# An antibody Fv against the DUSP domain of USP20

A lone tryptophan marks this site, in a helical patch where hydrophobic side chains lie among lysines and arginines. The target is the DUSP domain of ubiquitin carboxyl-terminal hydrolase 20 from Pongo abelii, and the binder is an antibody Fv. All structures here are computed, so read every effect on binding as a prediction rather than a measurement.

Target sequence: ALAKRRRIEIDTFIKLNKAFQAEESPGIIYCISMQWFREWEAFVKGKDNEPPGPIDNSRIAQVKGSGHVQLKQGADYGQISEETWTYLNSLYGGGPEIAIRQSV

Starting Fv: VH: QVQLQQSGPRLVRPSQTLSLTCAISGDSVSSSNAEWSWIRQSPSRGLEWLGRTYYFNKWDDDYAVSVKSRITVNPDTSRNQFTLQLNSVTPEDTALYYCAREPDSWFLLLGEFEYWGQGTLVTVSS VL: QSALTQPASVSGSPGQSITISCTGTSSDVEDYLYVSWYQQHPDKAPKVLLYEDSERASGVSSRFSGSKSGNTASLTISGLQAEDQADYHCSSYAIGGTIVFGGGTKLTVL

Numbering is sequential along each chain. Binder residues are labelled heavy or light, and unlabelled residues belong to the target. Each candidate is made from the baseline, the best design so far, and compared with it.

## The CDR1 loops and the edge of heavy CDR3

The predicted verdict on heavy p.Asn33Tyr with light p.Tyr34Trp is reduced binding. In light CDR1, the tyrosine lies against Arg7, Ile10 and Ile14 and hydrogen-bonds to Asp11, whereas tryptophan keeps only Ile10. The new heavy CDR1 tyrosine gains a bond to the Gly74 backbone. Losing the light chain's hydroxyl may outweigh that gain, though the changes are not separated.

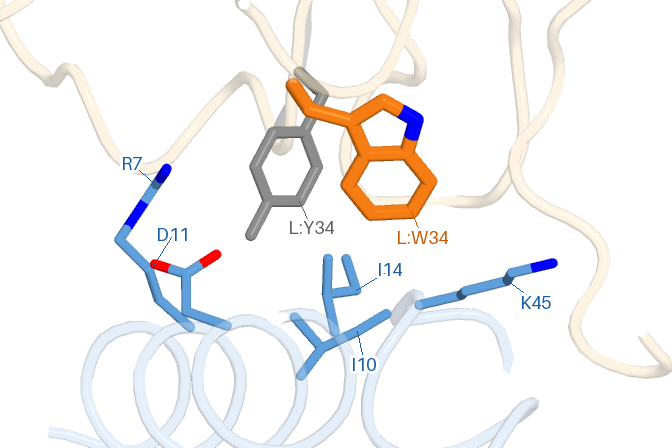
Light p.Tyr34Trp near Arg7, Ile10, Asp11 and Ile14, with the old side chain gray, the new one orange and target residues blue. These views use one predicted model apiece and draw its polar contacts as dashes; the discussion ignores those that don't recur across predictions.

When heavy p.Ser105Asn enters the baseline, predicted binding is essentially unchanged. This CDR3 serine has no stable partner, and the longer amide only grazes Asn17 and Gln21. Contacts elsewhere come and go, and the serine stays.

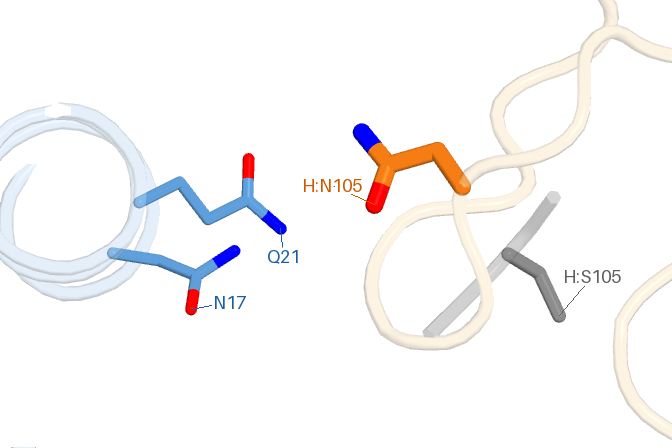
Heavy p.Ser105Asn near Asn17 and Gln21, with the old binder overlaid on the new pose.

## Light CDR3 and the target's lysines

Light p.Tyr93Glu is computed to be detrimental. The CDR3 tyrosine rests against Lys45, and with glutamate the complex has no reliable modelled arrangement. An acid beside a lysine looks attractive, but lysine also has a long hydrocarbon stem, which a ring may suit better.

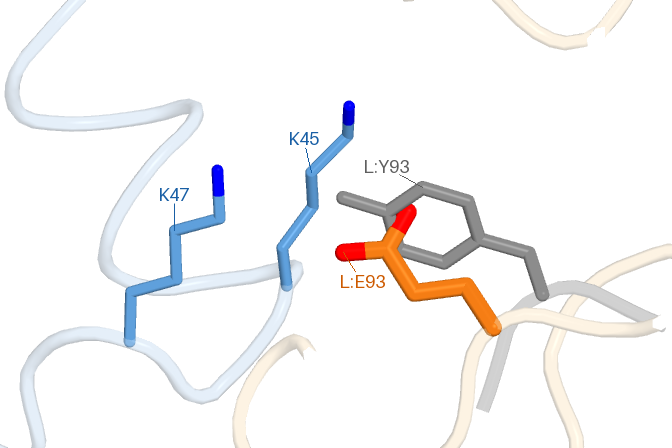
Light p.Tyr93Glu near Lys45 and Lys47.

For light p.Leu33Trp with light p.Gly97Asp, the prediction is unchanged binding. The CDR3 aspartate turns a marginal contact into a salt bridge and a backbone hydrogen bond with Lys45. The CDR1 tryptophan, however, gives up leucine's backbone bond to Arg7 and its contact with Ile10, and the pose shifts. Gains and losses may cancel, and neither change is kept.

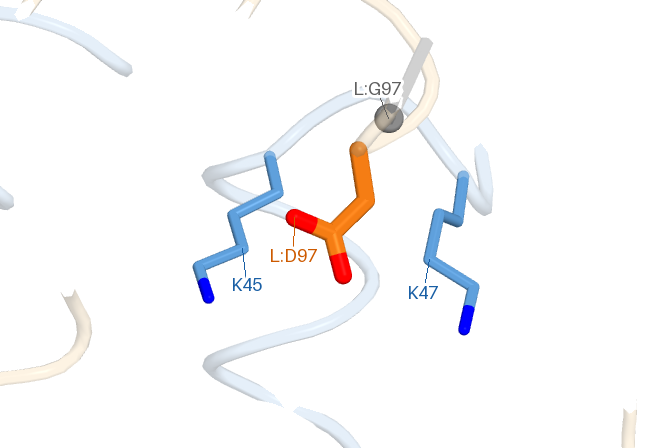
Light p.Gly97Asp near Lys45 and Lys47.

Introducing light p.Tyr93Gln weakens predicted binding. Glutamine still lies against Lys45, but heavy CDR3 rearranges its contacts and heavy Leu108 leaves Phe13. Since a neutral replacement also falls short, charge alone probably does not explain the glutamate result.

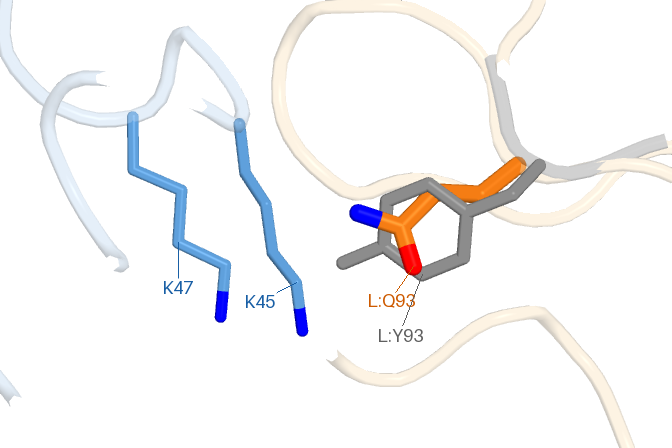
Light p.Tyr93Gln near Lys45 and Lys47.

## The hydrophobic patch and its rim

The candidate with heavy p.Phe56Tyr, heavy p.Ser105Asn and light p.Leu33Glu is predicted to bind less well. Heavy Tyr56, in CDR2, stays against Arg38 and adds a backbone hydrogen bond, while heavy Asn105 bonds to Asn17. Light Glu33 loses leucine's contact with Ile10, and two hydrogen bonds disappear elsewhere. The new polar contacts apparently fail to repay those losses.

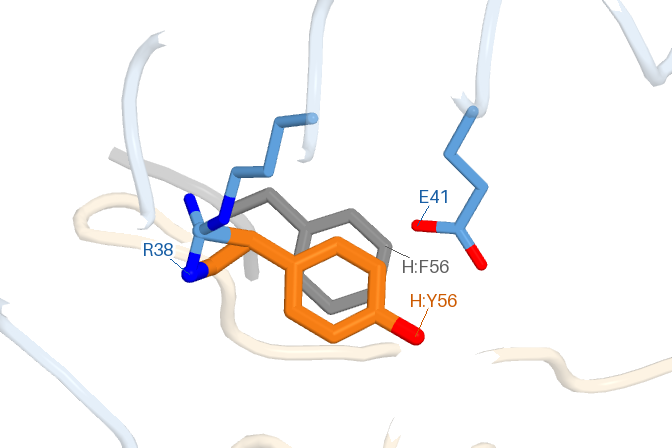
Heavy p.Phe56Tyr near Arg38 and Glu41.

The modelled verdict on heavy p.Phe107Ala with heavy p.Leu108Gly is reduced binding. The CDR3 phenylalanine only skims the target here, and alanine finds Ile14 and Asn17. The leucine, however, covers Ile10, Phe13 and Trp40, which glycine cannot reach. Uncovering that patch is a likely cost, perhaps along with a floppier loop.

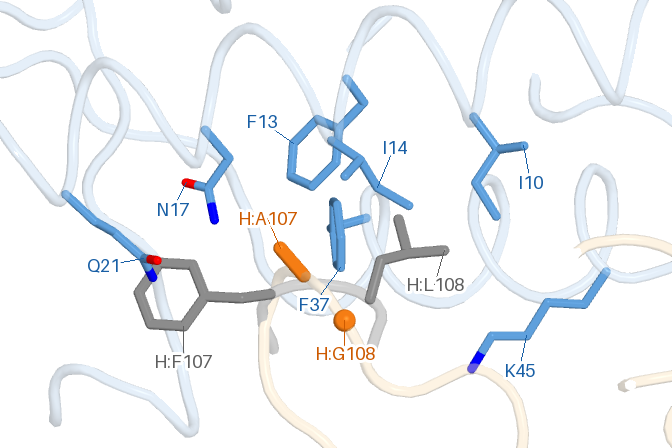
Heavy p.Phe107Ala and heavy p.Leu108Gly near Ile10, Phe13, Ile14 and Asn17.

When light p.Leu33Ile and light p.Ile95Tyr are introduced, predicted binding is probably weakened. Light Ile33 preserves leucine's contacts, and light Tyr95 reaches Arg6 and Lys45 from a previously marginal CDR3 position. Hydrogen bonds from heavy Tyr54 to Lys47 and from light Tyr32 to Arg7 are lost, which may offset the added packing. The starting Fv remains the baseline.

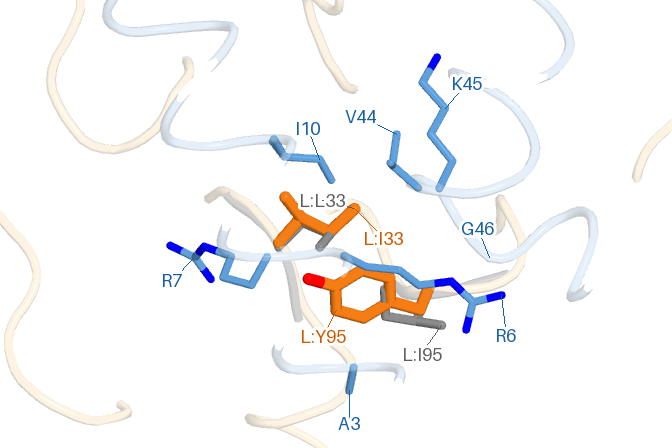
Light p.Ile95Tyr and light p.Leu33Ile near Arg6, Arg7, Ile10 and Lys45.

Together, heavy p.Trp106Gln, heavy p.Leu108Ile and light p.Tyr93Trp are computed to be beneficial, and all three enter the baseline. Their own contacts do not explain why. Heavy Gln106 loses tryptophan's contact with Ile80, heavy Ile108 has no settled partner in this model, and light Trp93 meets Lys45 as tyrosine did. A neighbor offers a clue: heavy Phe107 now lies against Phe13, Met34, Phe37, Gly78 and Ile80, suggesting that the loop sits differently.

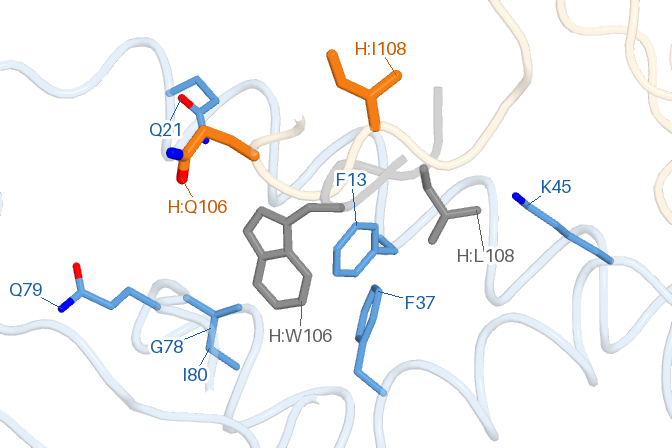
Heavy p.Leu108Ile and heavy p.Trp106Gln near Phe13, Phe37 and Ile80.

## The two CDR3 loops

The predicted verdict on heavy p.Phe107Ile is unchanged binding. Isoleucine keeps Phe13, Met34, Phe37 and Gly78, loses Ile80 and adds a backbone hydrogen bond to Arg38. In this setting a branched hydrophobic group seems able to stand in for the ring, though the baseline keeps phenylalanine.

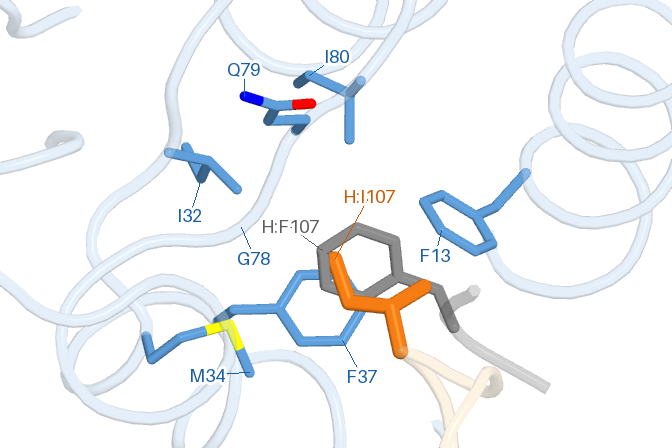
Heavy p.Phe107Ile near Phe13, Met34, Phe37 and Ile80.

When heavy p.Gln106Trp restores the original residue, predicted binding is greatly weakened. Where glutamine has no lasting contact, tryptophan settles on Phe37, and heavy Phe107 loses both Phe37 and Phe13. The adjacent aromatics appear to compete for one surface. A residue can therefore gain a contact while the interface as a whole suffers.

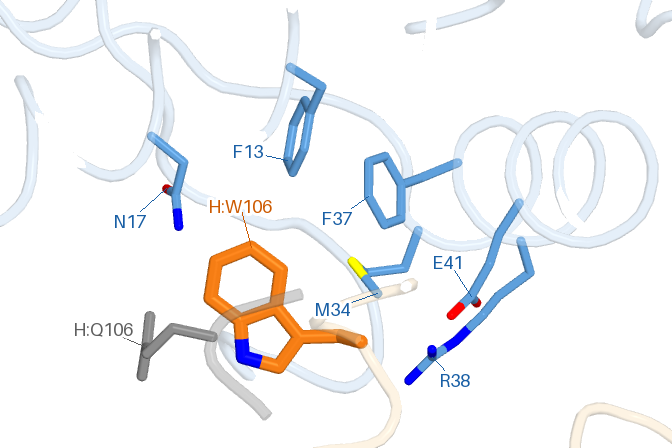
Heavy p.Gln106Trp near Phe13, Phe37 and Arg38, with the old binder overlaid on the new pose.

The pairing of heavy p.Gln106Pro with light p.Ile95Val is modelled as probably detrimental and is not kept. Proline gains contacts with Met34 and Gly74, while valine remains peripheral, like the isoleucine before it. The pose shifts: heavy Asp104 pairs with Arg38 but nears the like-charged Glu41, and light Glu55 loses its salt bridge to Lys18. Either change could be responsible.

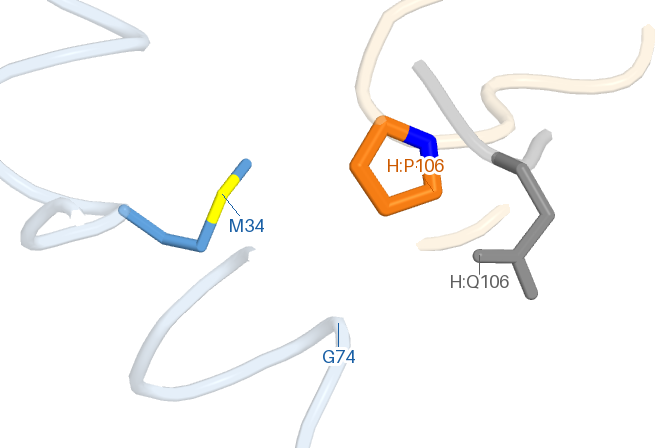
Heavy p.Gln106Pro near Met34 and Gly74, with the old binder overlaid on the new pose.

For the reversion light p.Trp93Tyr, the prediction is improved binding, and tyrosine rejoins the baseline. Both rings lie against Lys45, but with tyrosine, heavy Leu109 gains a backbone hydrogen bond to Glu41. The smaller ring may let heavy CDR3 settle more closely. This also suggests that the earlier triple change owed its advantage to the heavy chain.

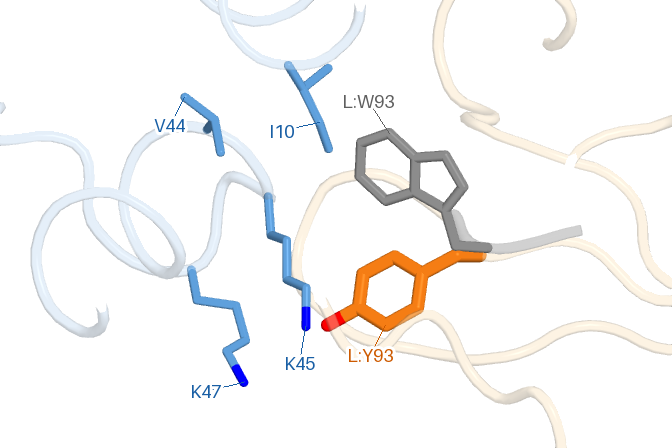
Light p.Trp93Tyr near Ile10, Val44, Lys45 and Lys47.

Introducing heavy p.Glu102Thr with heavy p.Gln106Pro improves predicted binding, and both are carried forward. Neither residue at heavy 102 holds a target contact. In the current baseline, heavy Gln106 touches Gly74 and makes a backbone hydrogen bond to Arg38, and proline does the same, so the contacts leave the gain unexplained. Proline may stiffen the loop, or removing the acid may help it sit well, but neither change is tested alone.

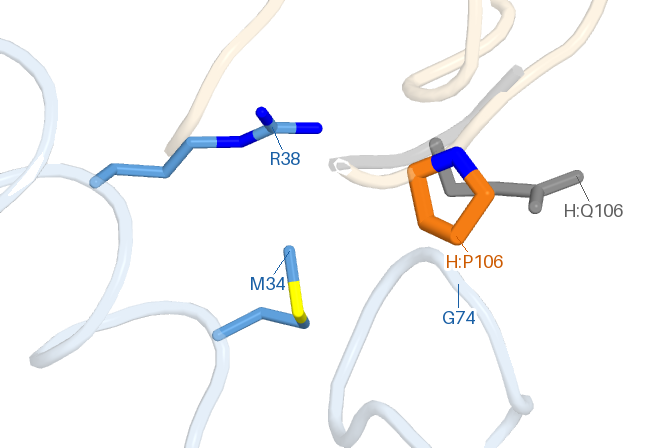
Heavy p.Gln106Pro near Met34, Arg38 and Gly74.

## Around Arg38, Lys45 and Lys47

The combination of heavy p.Ser32Val, heavy p.Arg52Trp and heavy p.Phe107Ile is computed to be strongly detrimental. The CDR1 valine keeps serine's contacts. The CDR2 tryptophan removes a positive charge near Lys47 but scarcely reaches it, and heavy Ile107 gives up Ile32, Gln79 and Ile80. Light Glu52 also loses its salt bridge to Lys18. Because isoleucine was tolerated earlier, the drop cannot simply be assigned to it.

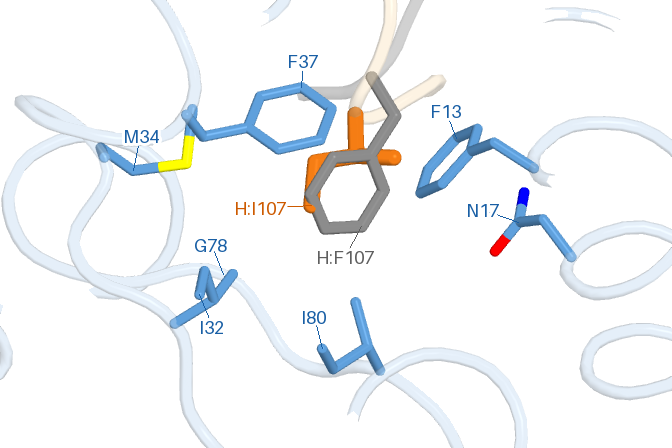
Heavy p.Phe107Ile near Phe13, Ile32, Met34, Phe37 and Ile80.

The modelled verdict on heavy p.Arg52Glu is reduced binding. Arginine sits close to Lys47, so reversing its charge might be expected to turn repulsion into attraction. Yet the shorter glutamate hardly meets the lysine and forms no salt bridge. Arginine may support the surrounding loops, although its target contacts do not show this.

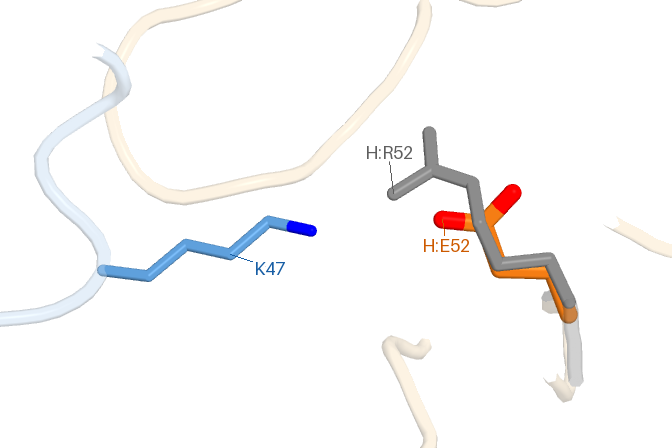
Heavy p.Arg52Glu near Lys47.

When heavy p.Leu109Ser, light p.Leu33Tyr and light p.Ile95Ser are introduced, predicted binding is greatly weakened. The changed residues keep much the same contacts, including the backbone bond from heavy 109 to Lys45. Elsewhere, heavy Ser32 and heavy Pro106 lose their backbone bonds to Arg38, and like charges approach Glu41 and Lys45. The harm seems indirect and cannot be traced to one change.

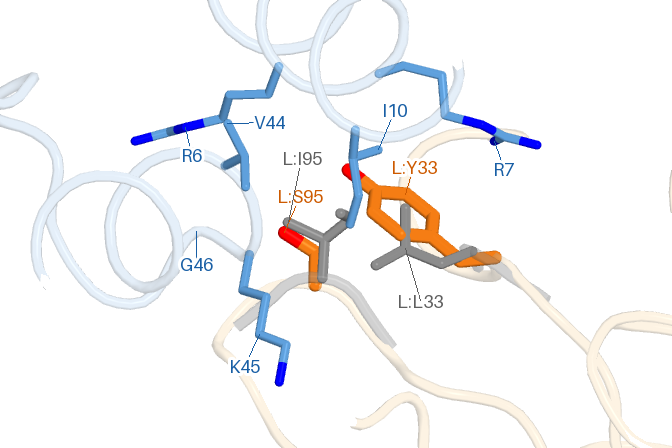
Light p.Leu33Tyr and light p.Ile95Ser near Arg7, Ile10, Lys45 and Gly46.

## The whole interface

The best design carries heavy p.Glu102Thr, heavy p.Trp106Pro and heavy p.Leu108Ile, all in CDR3, with the original light chain. It is predicted to bind far better than the starting Fv, and its interface is modelled with confidence.

Final Fv: VH: QVQLQQSGPRLVRPSQTLSLTCAISGDSVSSSNAEWSWIRQSPSRGLEWLGRTYYFNKWDDDYAVSVKSRITVNPDTSRNQFTLQLNSVTPEDTALYYCARTPDSPFILLGEFEYWGQGTLVTVSS VL: QSALTQPASVSGSPGQSITISCTGTSSDVEDYLYVSWYQQHPDKAPKVLLYEDSERASGVSSRFSGSKSGNTASLTISGLQAEDQADYHCSSYAIGGTIVFGGGTKLTVL

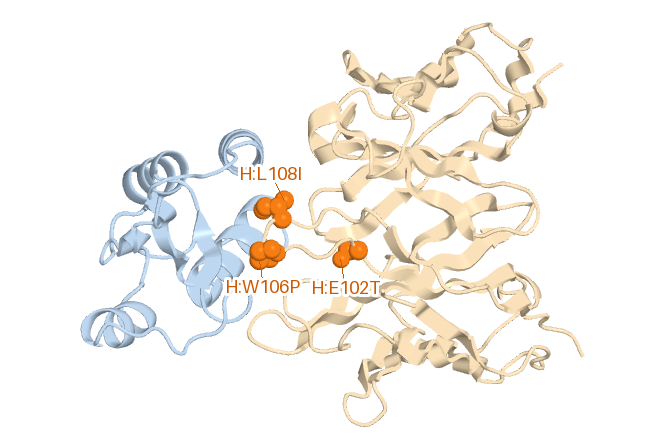
The final complex, with the target pale blue, the binder pale orange and side chains that differ from the start as orange spheres.

The predictions favor two substantial hydrophobic side chains in heavy CDR3. Heavy Phe107 spans Phe13, Met34, Phe37 and the strand residues Ile32 and Gly78 to Ile80. Heavy Ile108, in the final model, covers Ile10, Phe13, Ile14, Phe37 and Trp40. Beside them, heavy 106 is best kept less bulky than tryptophan, as glutamine or as proline accompanied by heavy Thr102.

Around this core, the favored design keeps light Tyr93 against Lys45, light Tyr34 bonded to Asp11 and the aliphatic light Leu33 on Ile10. Acids meet the outer lysines, with light Glu52 and light Glu55 at Lys18 and heavy Asp62 at Lys47. Backbone hydrogen bonds hold Arg7, Arg38, Glu41 and Lys45.

The predictions argue against tryptophan at heavy 106, stripping heavy 107 and 108 of their bulk together, and replacing light Tyr93 with a flexible polar residue or a larger ring. They also discourage adding an acid merely because a lysine is near, since glutamate lowers predicted binding at both light 93 and heavy 52.